Side-chain edits in a minibinder against a plasmid stabilization system protein

The target was a plasmid stabilization system protein from Planctomycetota, possibly a single domain of it. Every structure and binding change described here came from a computational model, and none was observed experimentally.

Target sequence: MPRLRYSAASKEDLTEIARFIAKDKPDAARKWVAKLRQRCRLAAKHPDIGDDRSDLGERIRSTYVGSYIIFFRENDDTLEIVRILRGDLEYPFL

Starting design, a 91-residue minibinder: EEEEVEVEVDLKDSKVEMFNEPENAEIEPKDGKLRVRAKGKVEIKVRKDGVVLRVEDKDGELMALVFIFDPKVAKEVEEGKGPITVKRRKR

This is the structural model for those sequences.
């Protein structure tokens, strides 16, 4: 039963995604925040749902919600959300 | 013992958007003010177009997210003259 935790960077990622959308489309922003958070909770329950991304870092996995990608890893009893980014961006390092 | 945080914002005519988990945070817009009550940590972040209030529980889980889209409020908060009051209380 891993505990879900958001890294400082992922909290800022989620905040900025929501703020950017909410400026013009607040109902869409609510929907996206809910979807992203729900997927994060799913990853905490089933850490094996994502794709292996050890190329980006030790134990990194990823999962998509629309055009957003959530990077996460399991550390002991914690599932850490590392970043939440748009899937069309390049990510040389995490 | 958990610390309860109450944030009060004098909205004037600012555009405000709120996102909360109803069980975890109470957000009450009334009489031109916004009151946010939650058990957890409140972060106030200034942006060019306004202010972001981020409320988290002790584990870092997001409890509430409030956007105040008003550059005047952002300036006031940055200058320490803000319409934002934060109170921390033990129940």
């Amino acid at each position: 039963m891993p505990r879900l935790r958001y890294s400082a960077a992922s909290k800022e990622d989620l905040t900025e995604i929501a703020r950017f959308i909410a400026k013009d489309k607040p109902d869409a922003a609510r929907k996206w925040v809910a979807k992203l958070r729900q997927r994060c909770r799913l990853a905490a329950k089933h850490p094996d749902i994502g794709d292996d991304r050890s190329d980006l870092g030790e134990r990194i996995r990823s999962t998509y919600v629309g055009s957003y990608i959530i990077f996460f890893r399991e550390n002991d009893d914690t599932l850490e959300i590392v970043r939440i980014l748009r899937g069309d961006l390049e990510y040389p390092f995490l | 013992e958990e610390e309860e945080v109450e944030v009060e914002v004098d909205l004037k005519d600012s555009k405000v958007e709120m996102f909360n988990e109803p069980e975890n945070a109470e957000i009450e817009p009334k009489d031109g003010k916004l009151r946010v009550r939650a058990k957890g940590k409140v972060e106030i972040k200034v942006r060019k177009d306004g202010v972001v209030l981020r409320v988290e529980d002790k584990d870092g889980e997001l409890m509430a997210l409030v956007f105040i889209f008003d550059p005047k409020v952002a300036k006031e908060v940055e200058e320490g003259k803000g319409p934002i009051t934060v109170k921390r209380r033990k129940r």

The site lay on a helical face of the target, extending to a strand near its N-terminus. It mixed small residues (T15, A18, A22, P26, A29) with basic ones (R3, K11, R19, K23, R30, R37) and the acidic pair E12 and E16. The binder met it with strands and loops. Each mutant was compared with its parent, the best design up to that point.

1. The edit L65->E replaced a leucine in binder strand 6 that rested against target T15. Predicted affinity fell sharply, and the mutant could not be placed reliably on the target. A carboxylate probably suited this spot poorly, since it is costly to strip of water. L65 was retained.

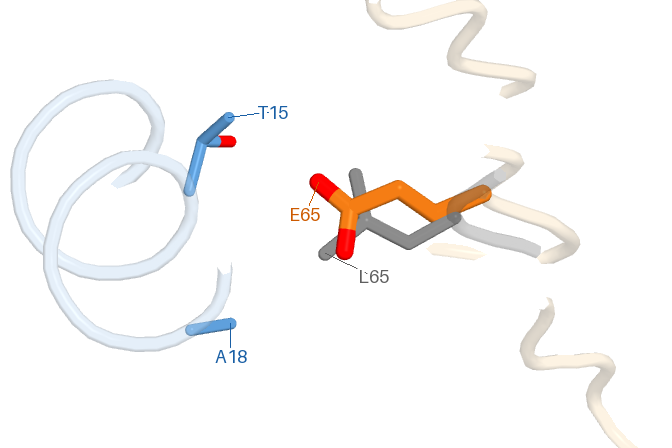
L65->E overlaid on the parent's pose near target T15 and A18, with the old side chain gray, the new one orange and target residues blue. In every panel, a dashed line is a polar contact in that particular model; some don't hold up in repeat predictions, and the text doesn't count them.

2. In strand 2, E17->F replaced a glutamate that touched target P26 and formed a salt bridge with R30. The modelled interface improved, and this mutant became the parent. The ring lay against target A22, P26, A29 and R30 in a shifted pose, while binder F19 left target A29 and binder R54 lost its bridge to target E12. Covering this largely nonpolar patch apparently outweighed the lost ion pairs.

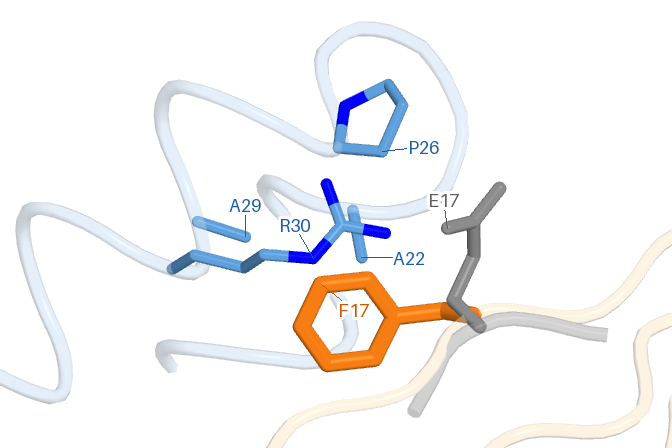
E17->F with target A22, P26, A29 and R30.

3. The loop edit D59->Q altered an aspartate that paired with target R3 and R5 and made a backbone hydrogen bond to Y6. It was predicted to impair binding severely, so D59 stayed. No dependable pose emerged. Glutamine can form hydrogen bonds but lacks the charge that presumably held this loop beside the arginines.

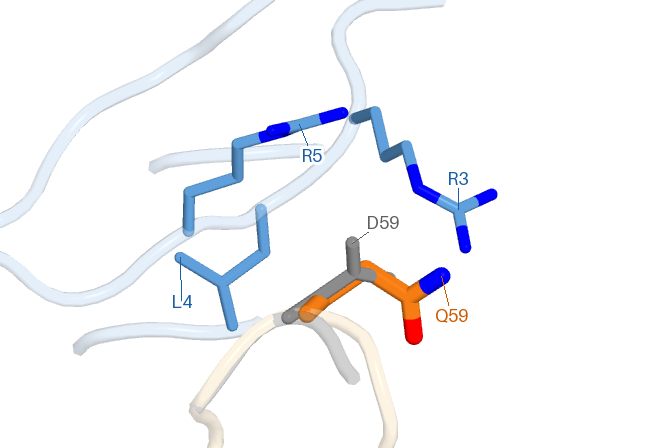
D59->Q overlaid on the parent's pose near target R3, L4 and R5.

4. E21->S shortened a strand 2 residue that leaned on target R37 and bridged to both R37 and R41. The mutant was expected to be a much weaker binder and was dropped. Its placement was uncertain, but serine probably had neither the reach nor the charge to engage these arginines.

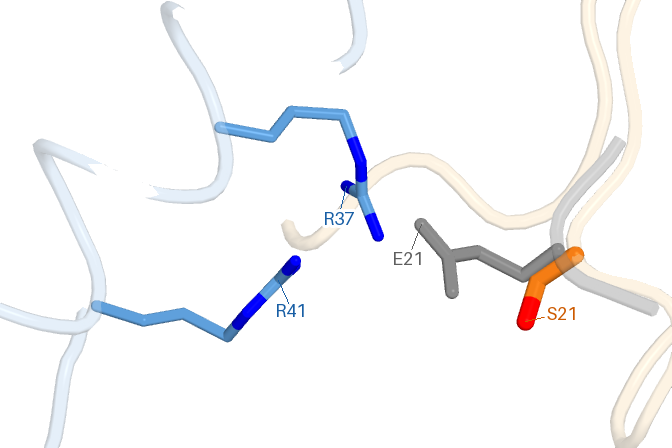
E21->S overlaid on the parent's pose near target R37 and R41.

5. F67->H changed a strand 6 ring that covered target T15, A18, R19 and A22. The modelled interface deteriorated greatly, leaving the parent in place. The model found no convincing arrangement, which suggested that a smaller, more polar ring was a poor cover for alanines and the aliphatic stem of an arginine.

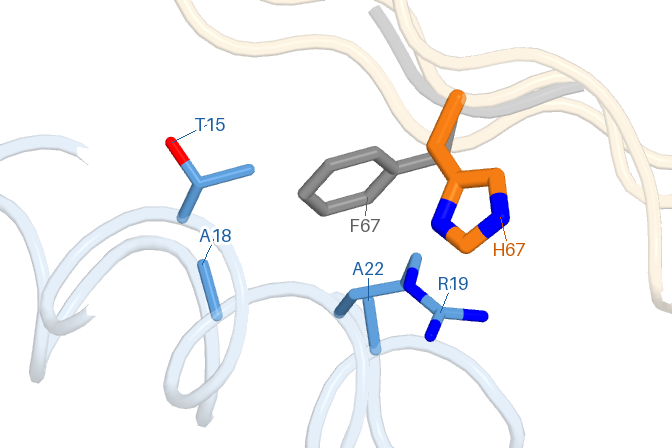
F67->H overlaid on the parent's pose near target T15, A18, R19 and A22.

6. L62->I exchanged a loop leucine for its isomer. The leucine had lain against target R37 and hydrogen-bonded to it through the backbone. Predicted affinity was far lower, with no trustworthy pose, and leucine was kept. Isoleucine is similarly hydrophobic but branches next to the backbone, so side-chain shape or loop geometry may have mattered.

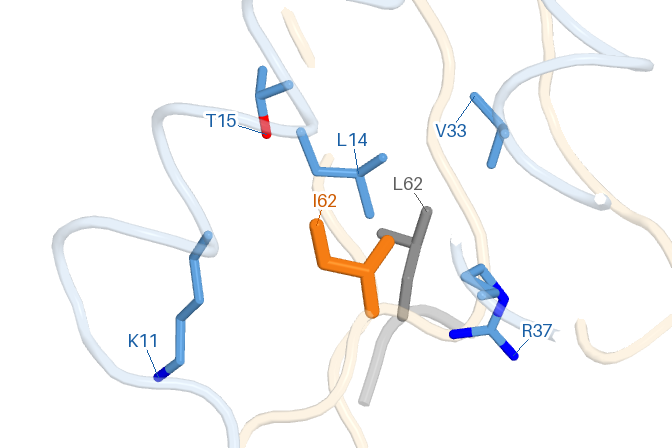
L62->I overlaid on the parent's pose near target K11, L14, T15, V33 and R37.

7. In strand 5, R54->K replaced an arginine that lay along target K11 and hydrogen-bonded to its backbone and to T15. The edit was predicted to impair binding strongly and was discarded. Lysine still bonded to and touched T15 but lost K11 altogether. Positive charge was not enough, perhaps because this position needed a broad, flat group against K11.

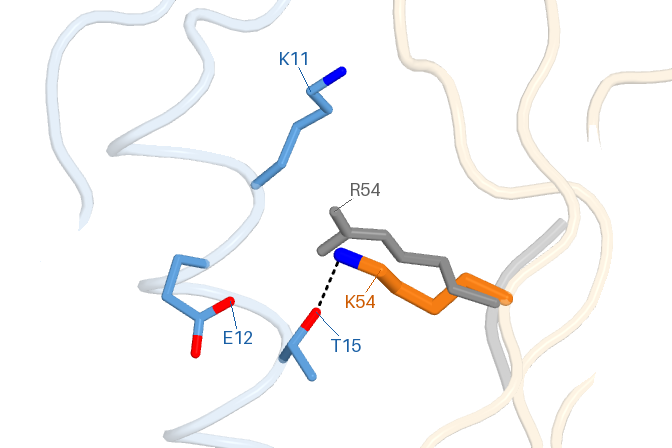
R54->K with target K11, E12 and T15.

8. This mutant carried F19->L + E61->R. Binder F19 had contacted target R30, V33 and R37, while binder E61 touched target Y6 and paired with R37 and R41. Predicted affinity fell steeply, and neither edit was kept. The binding mode was left unresolved. Charge reversal beside the arginines was a plausible cause, but its effect could not be separated from the loss of the ring.

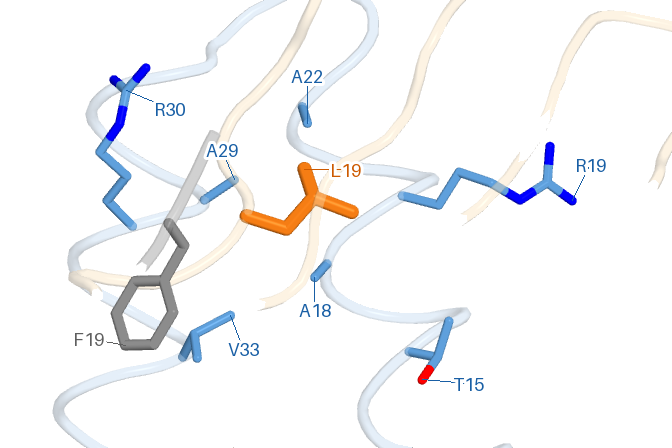
F19->L from the double mutant, overlaid on the parent's pose near target T15, A18, R19, A22, A29, R30 and V33.

9. K15->M removed a strand 2 amine that hydrogen-bonded to the backbone of target K23. A far weaker binder was predicted, and the parent stood. Methionine merely rested on K23, although binder R54 regained its bridge to target E12. The lysine may have capped the end of the target helix, which a nonpolar side chain cannot do.

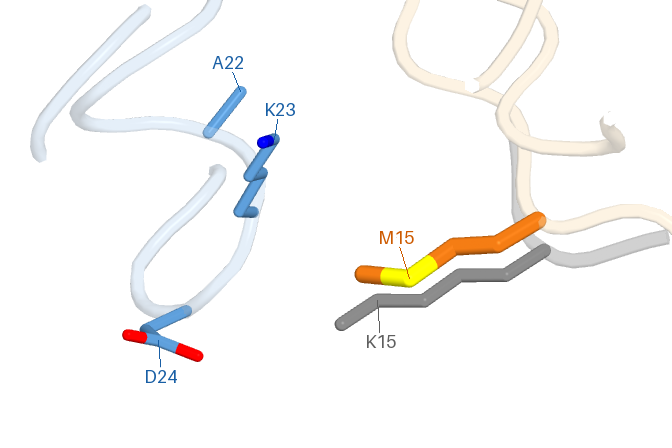
K15->M with target A22, K23 and D24.

10. L62->G + M63->Y altered the leucine that contacted target R37 and its strand 6 neighbour, which had no persistent target contact. The modelled interface deteriorated severely, and the pair was set aside. No credible complex was obtained. Glycine could have removed packing and loosened the loop, or tyrosine could have crowded the binder's own fold.

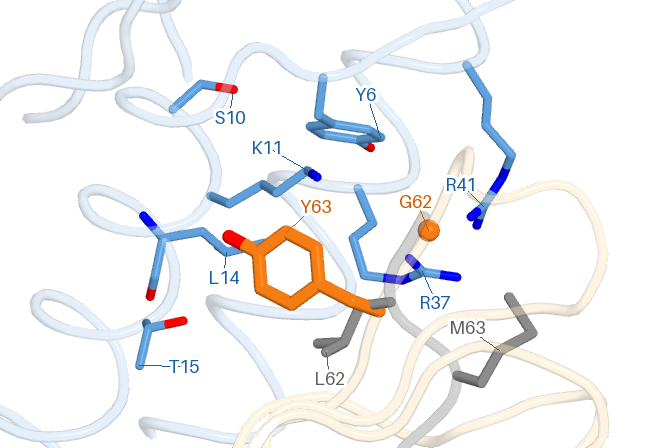
L62->G + M63->Y overlaid on the parent's pose near target Y6, S10, K11, L14, T15, R37 and R41.

11. F69->M replaced a strand 6 ring that spanned target R19, A22 and K23. Predicted affinity was much lower, so F69 remained. The pose moved, and methionine reached only A22. A narrow, flexible chain apparently could not cover the stems of the basic residues as the ring had.

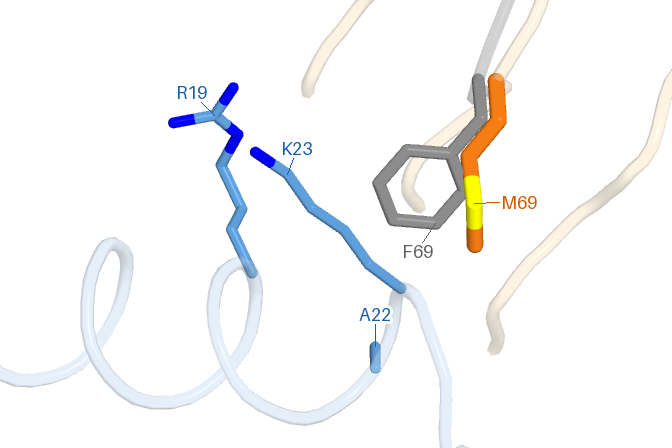
F69->M with target R19, A22 and K23.

12. R54->W + E61->D changed the arginine bonded to target K11 and T15, and the glutamate that touched target Y6 and bridged to R37 and R41. Predicted affinity rose, and both edits entered the parent. In a shifted pose, tryptophan lay against target Y6, K11 and L14, while aspartate kept the bridges and touched target M1 and R41. Binder F19 also reached target A34, binder E43 paired with target K11, and binder D59 made a backbone bond to target L4. The indole may have supplied the flat surface that lysine lacked, but neither edit was tested alone.

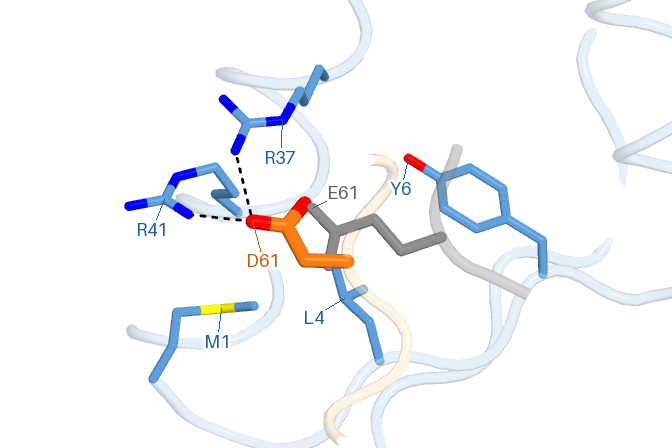
E61->D from the double mutant, with target M1, L4, Y6, R37 and R41.

13. E21->F replaced a glutamate that by now only grazed target R37. The mutant was expected to be a weaker binder and was not pursued. The new ring contacted target V33, A34 and R37. Binder F19 moved from target A34 to A18 and A29, binder F17 lost target A29, and binder K15 lost its bond to target K23. The ring seemed to displace useful contacts while removing a charge suited to the nearby arginines.

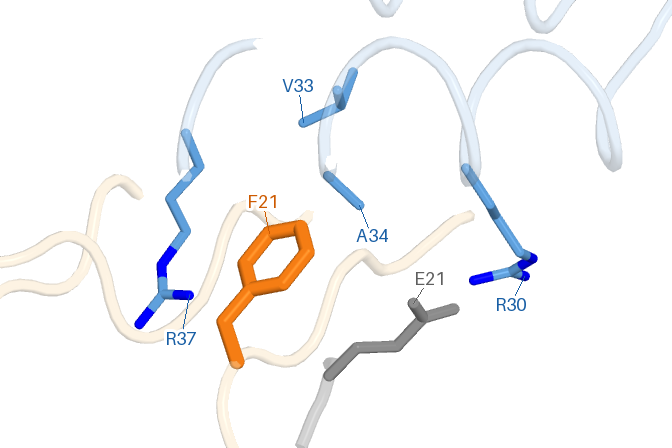
E21->F with target R30, V33, A34 and R37.

14. F19->Q + E21->D changed the ring lying on target R30, V33, A34 and R37, along with the glutamate at the fringe of R37. Predicted affinity was lower, and the parent was unchanged. Glutamine kept the R30, V33 and A34 contacts and hydrogen-bonded to R37, while aspartate only brushed R37 and R41. Loop contacts rearranged, with binder D61 losing its bridge to target R37. A polar amide may have suited the valine and alanine less well, though either edit could have been responsible.

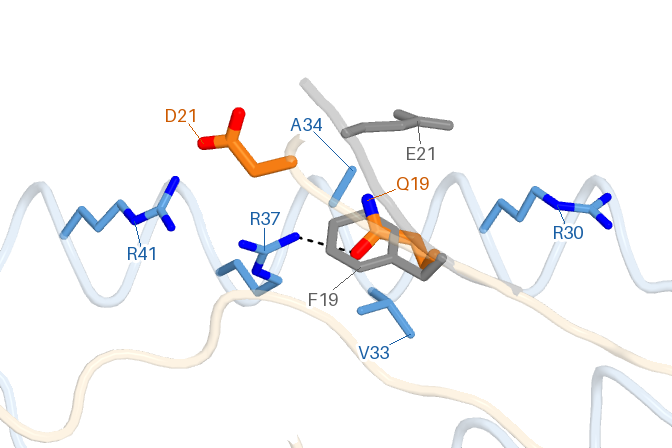
F19->Q + E21->D with target R30, V33, A34, R37 and R41.

15. L62->Q put an amide in place of the leucine, which now touched target Y6 and retained its backbone bond to R37. This was predicted to impair binding heavily and was rejected. The model could not settle on a pose. Together with the isoleucine result, this suggested a need for both leucine's shape and its nonpolar character.

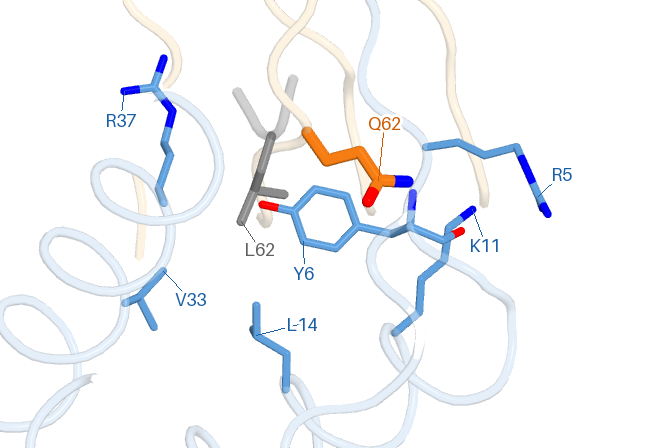
L62->Q overlaid on the parent's pose near target R5, Y6, K11, L14, V33 and R37.

16. M63->L changed the strand 6 methionine that made no lasting contact with the target. The modelled interface improved, and the edit was kept. Leucine made no steady contact either. Binder E21 gained a bridge to target R41 and binder D59 one to target R3, while D59 lost its bond to target L4 and binder D61 lost target M1 and its R37 bridge. These exchanges did not clearly explain the gain, which may have arisen within the binder's fold.

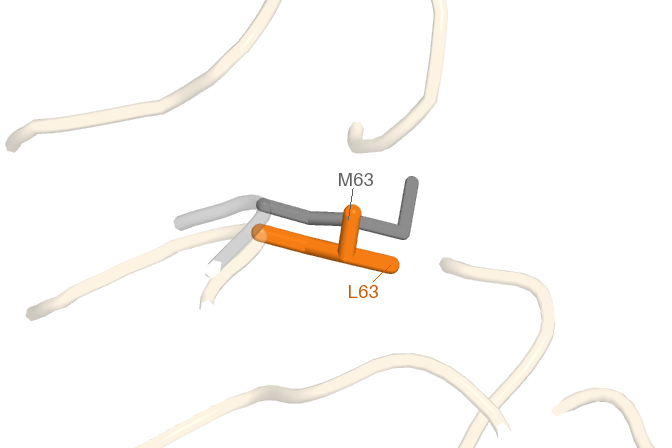
M63->L, with no target residue near enough to be drawn.

The best design carried E17->F + R54->W + E61->D + M63->L. It had a confidently modelled interface and was predicted to bind far better than the starting design.

Final design: EEEEVEVEVDLKDSKVFMFNEPENAEIEPKDGKLRVRAKGKVEIKVRKDGVVLWVEDKDGDLLALVFIFDPKVAKEVEEGKGPITVKRRKR

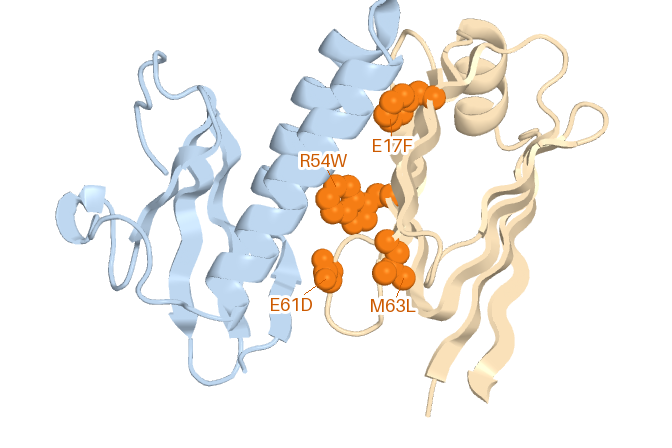
The final complex, with the target pale blue, the binder pale orange and side chains that differ from the start shown as orange spheres.

The predictions favored broad rings over the target's helical face: binder F17 on target A22, P26, A29 and R30, binder F67 on target T15, A18, R19 and A22, and binder F69 on target R19, A22 and K23. Binder F19 on target V33, A34 and R37 and binder W54 on target Y6, K11 and L14 fitted this pattern, though both positions were judged mainly through paired edits. Leucine was preferred at binder positions 62, 63 and 65, and lysine at 15 for its bond to the target backbone.

Around this core, the predictions favored acids at binder positions 21, 59 and 61, facing target R3, R37 and R41. Binder E43, K45, R47, D49 and E56 added salt bridges but were never varied. The changes to avoid were neutralizing the acid at 21 or 59, making position 62, 65 or 67 polar, and trusting conservative swaps, since L62->I and R54->K each brought a large predicted loss.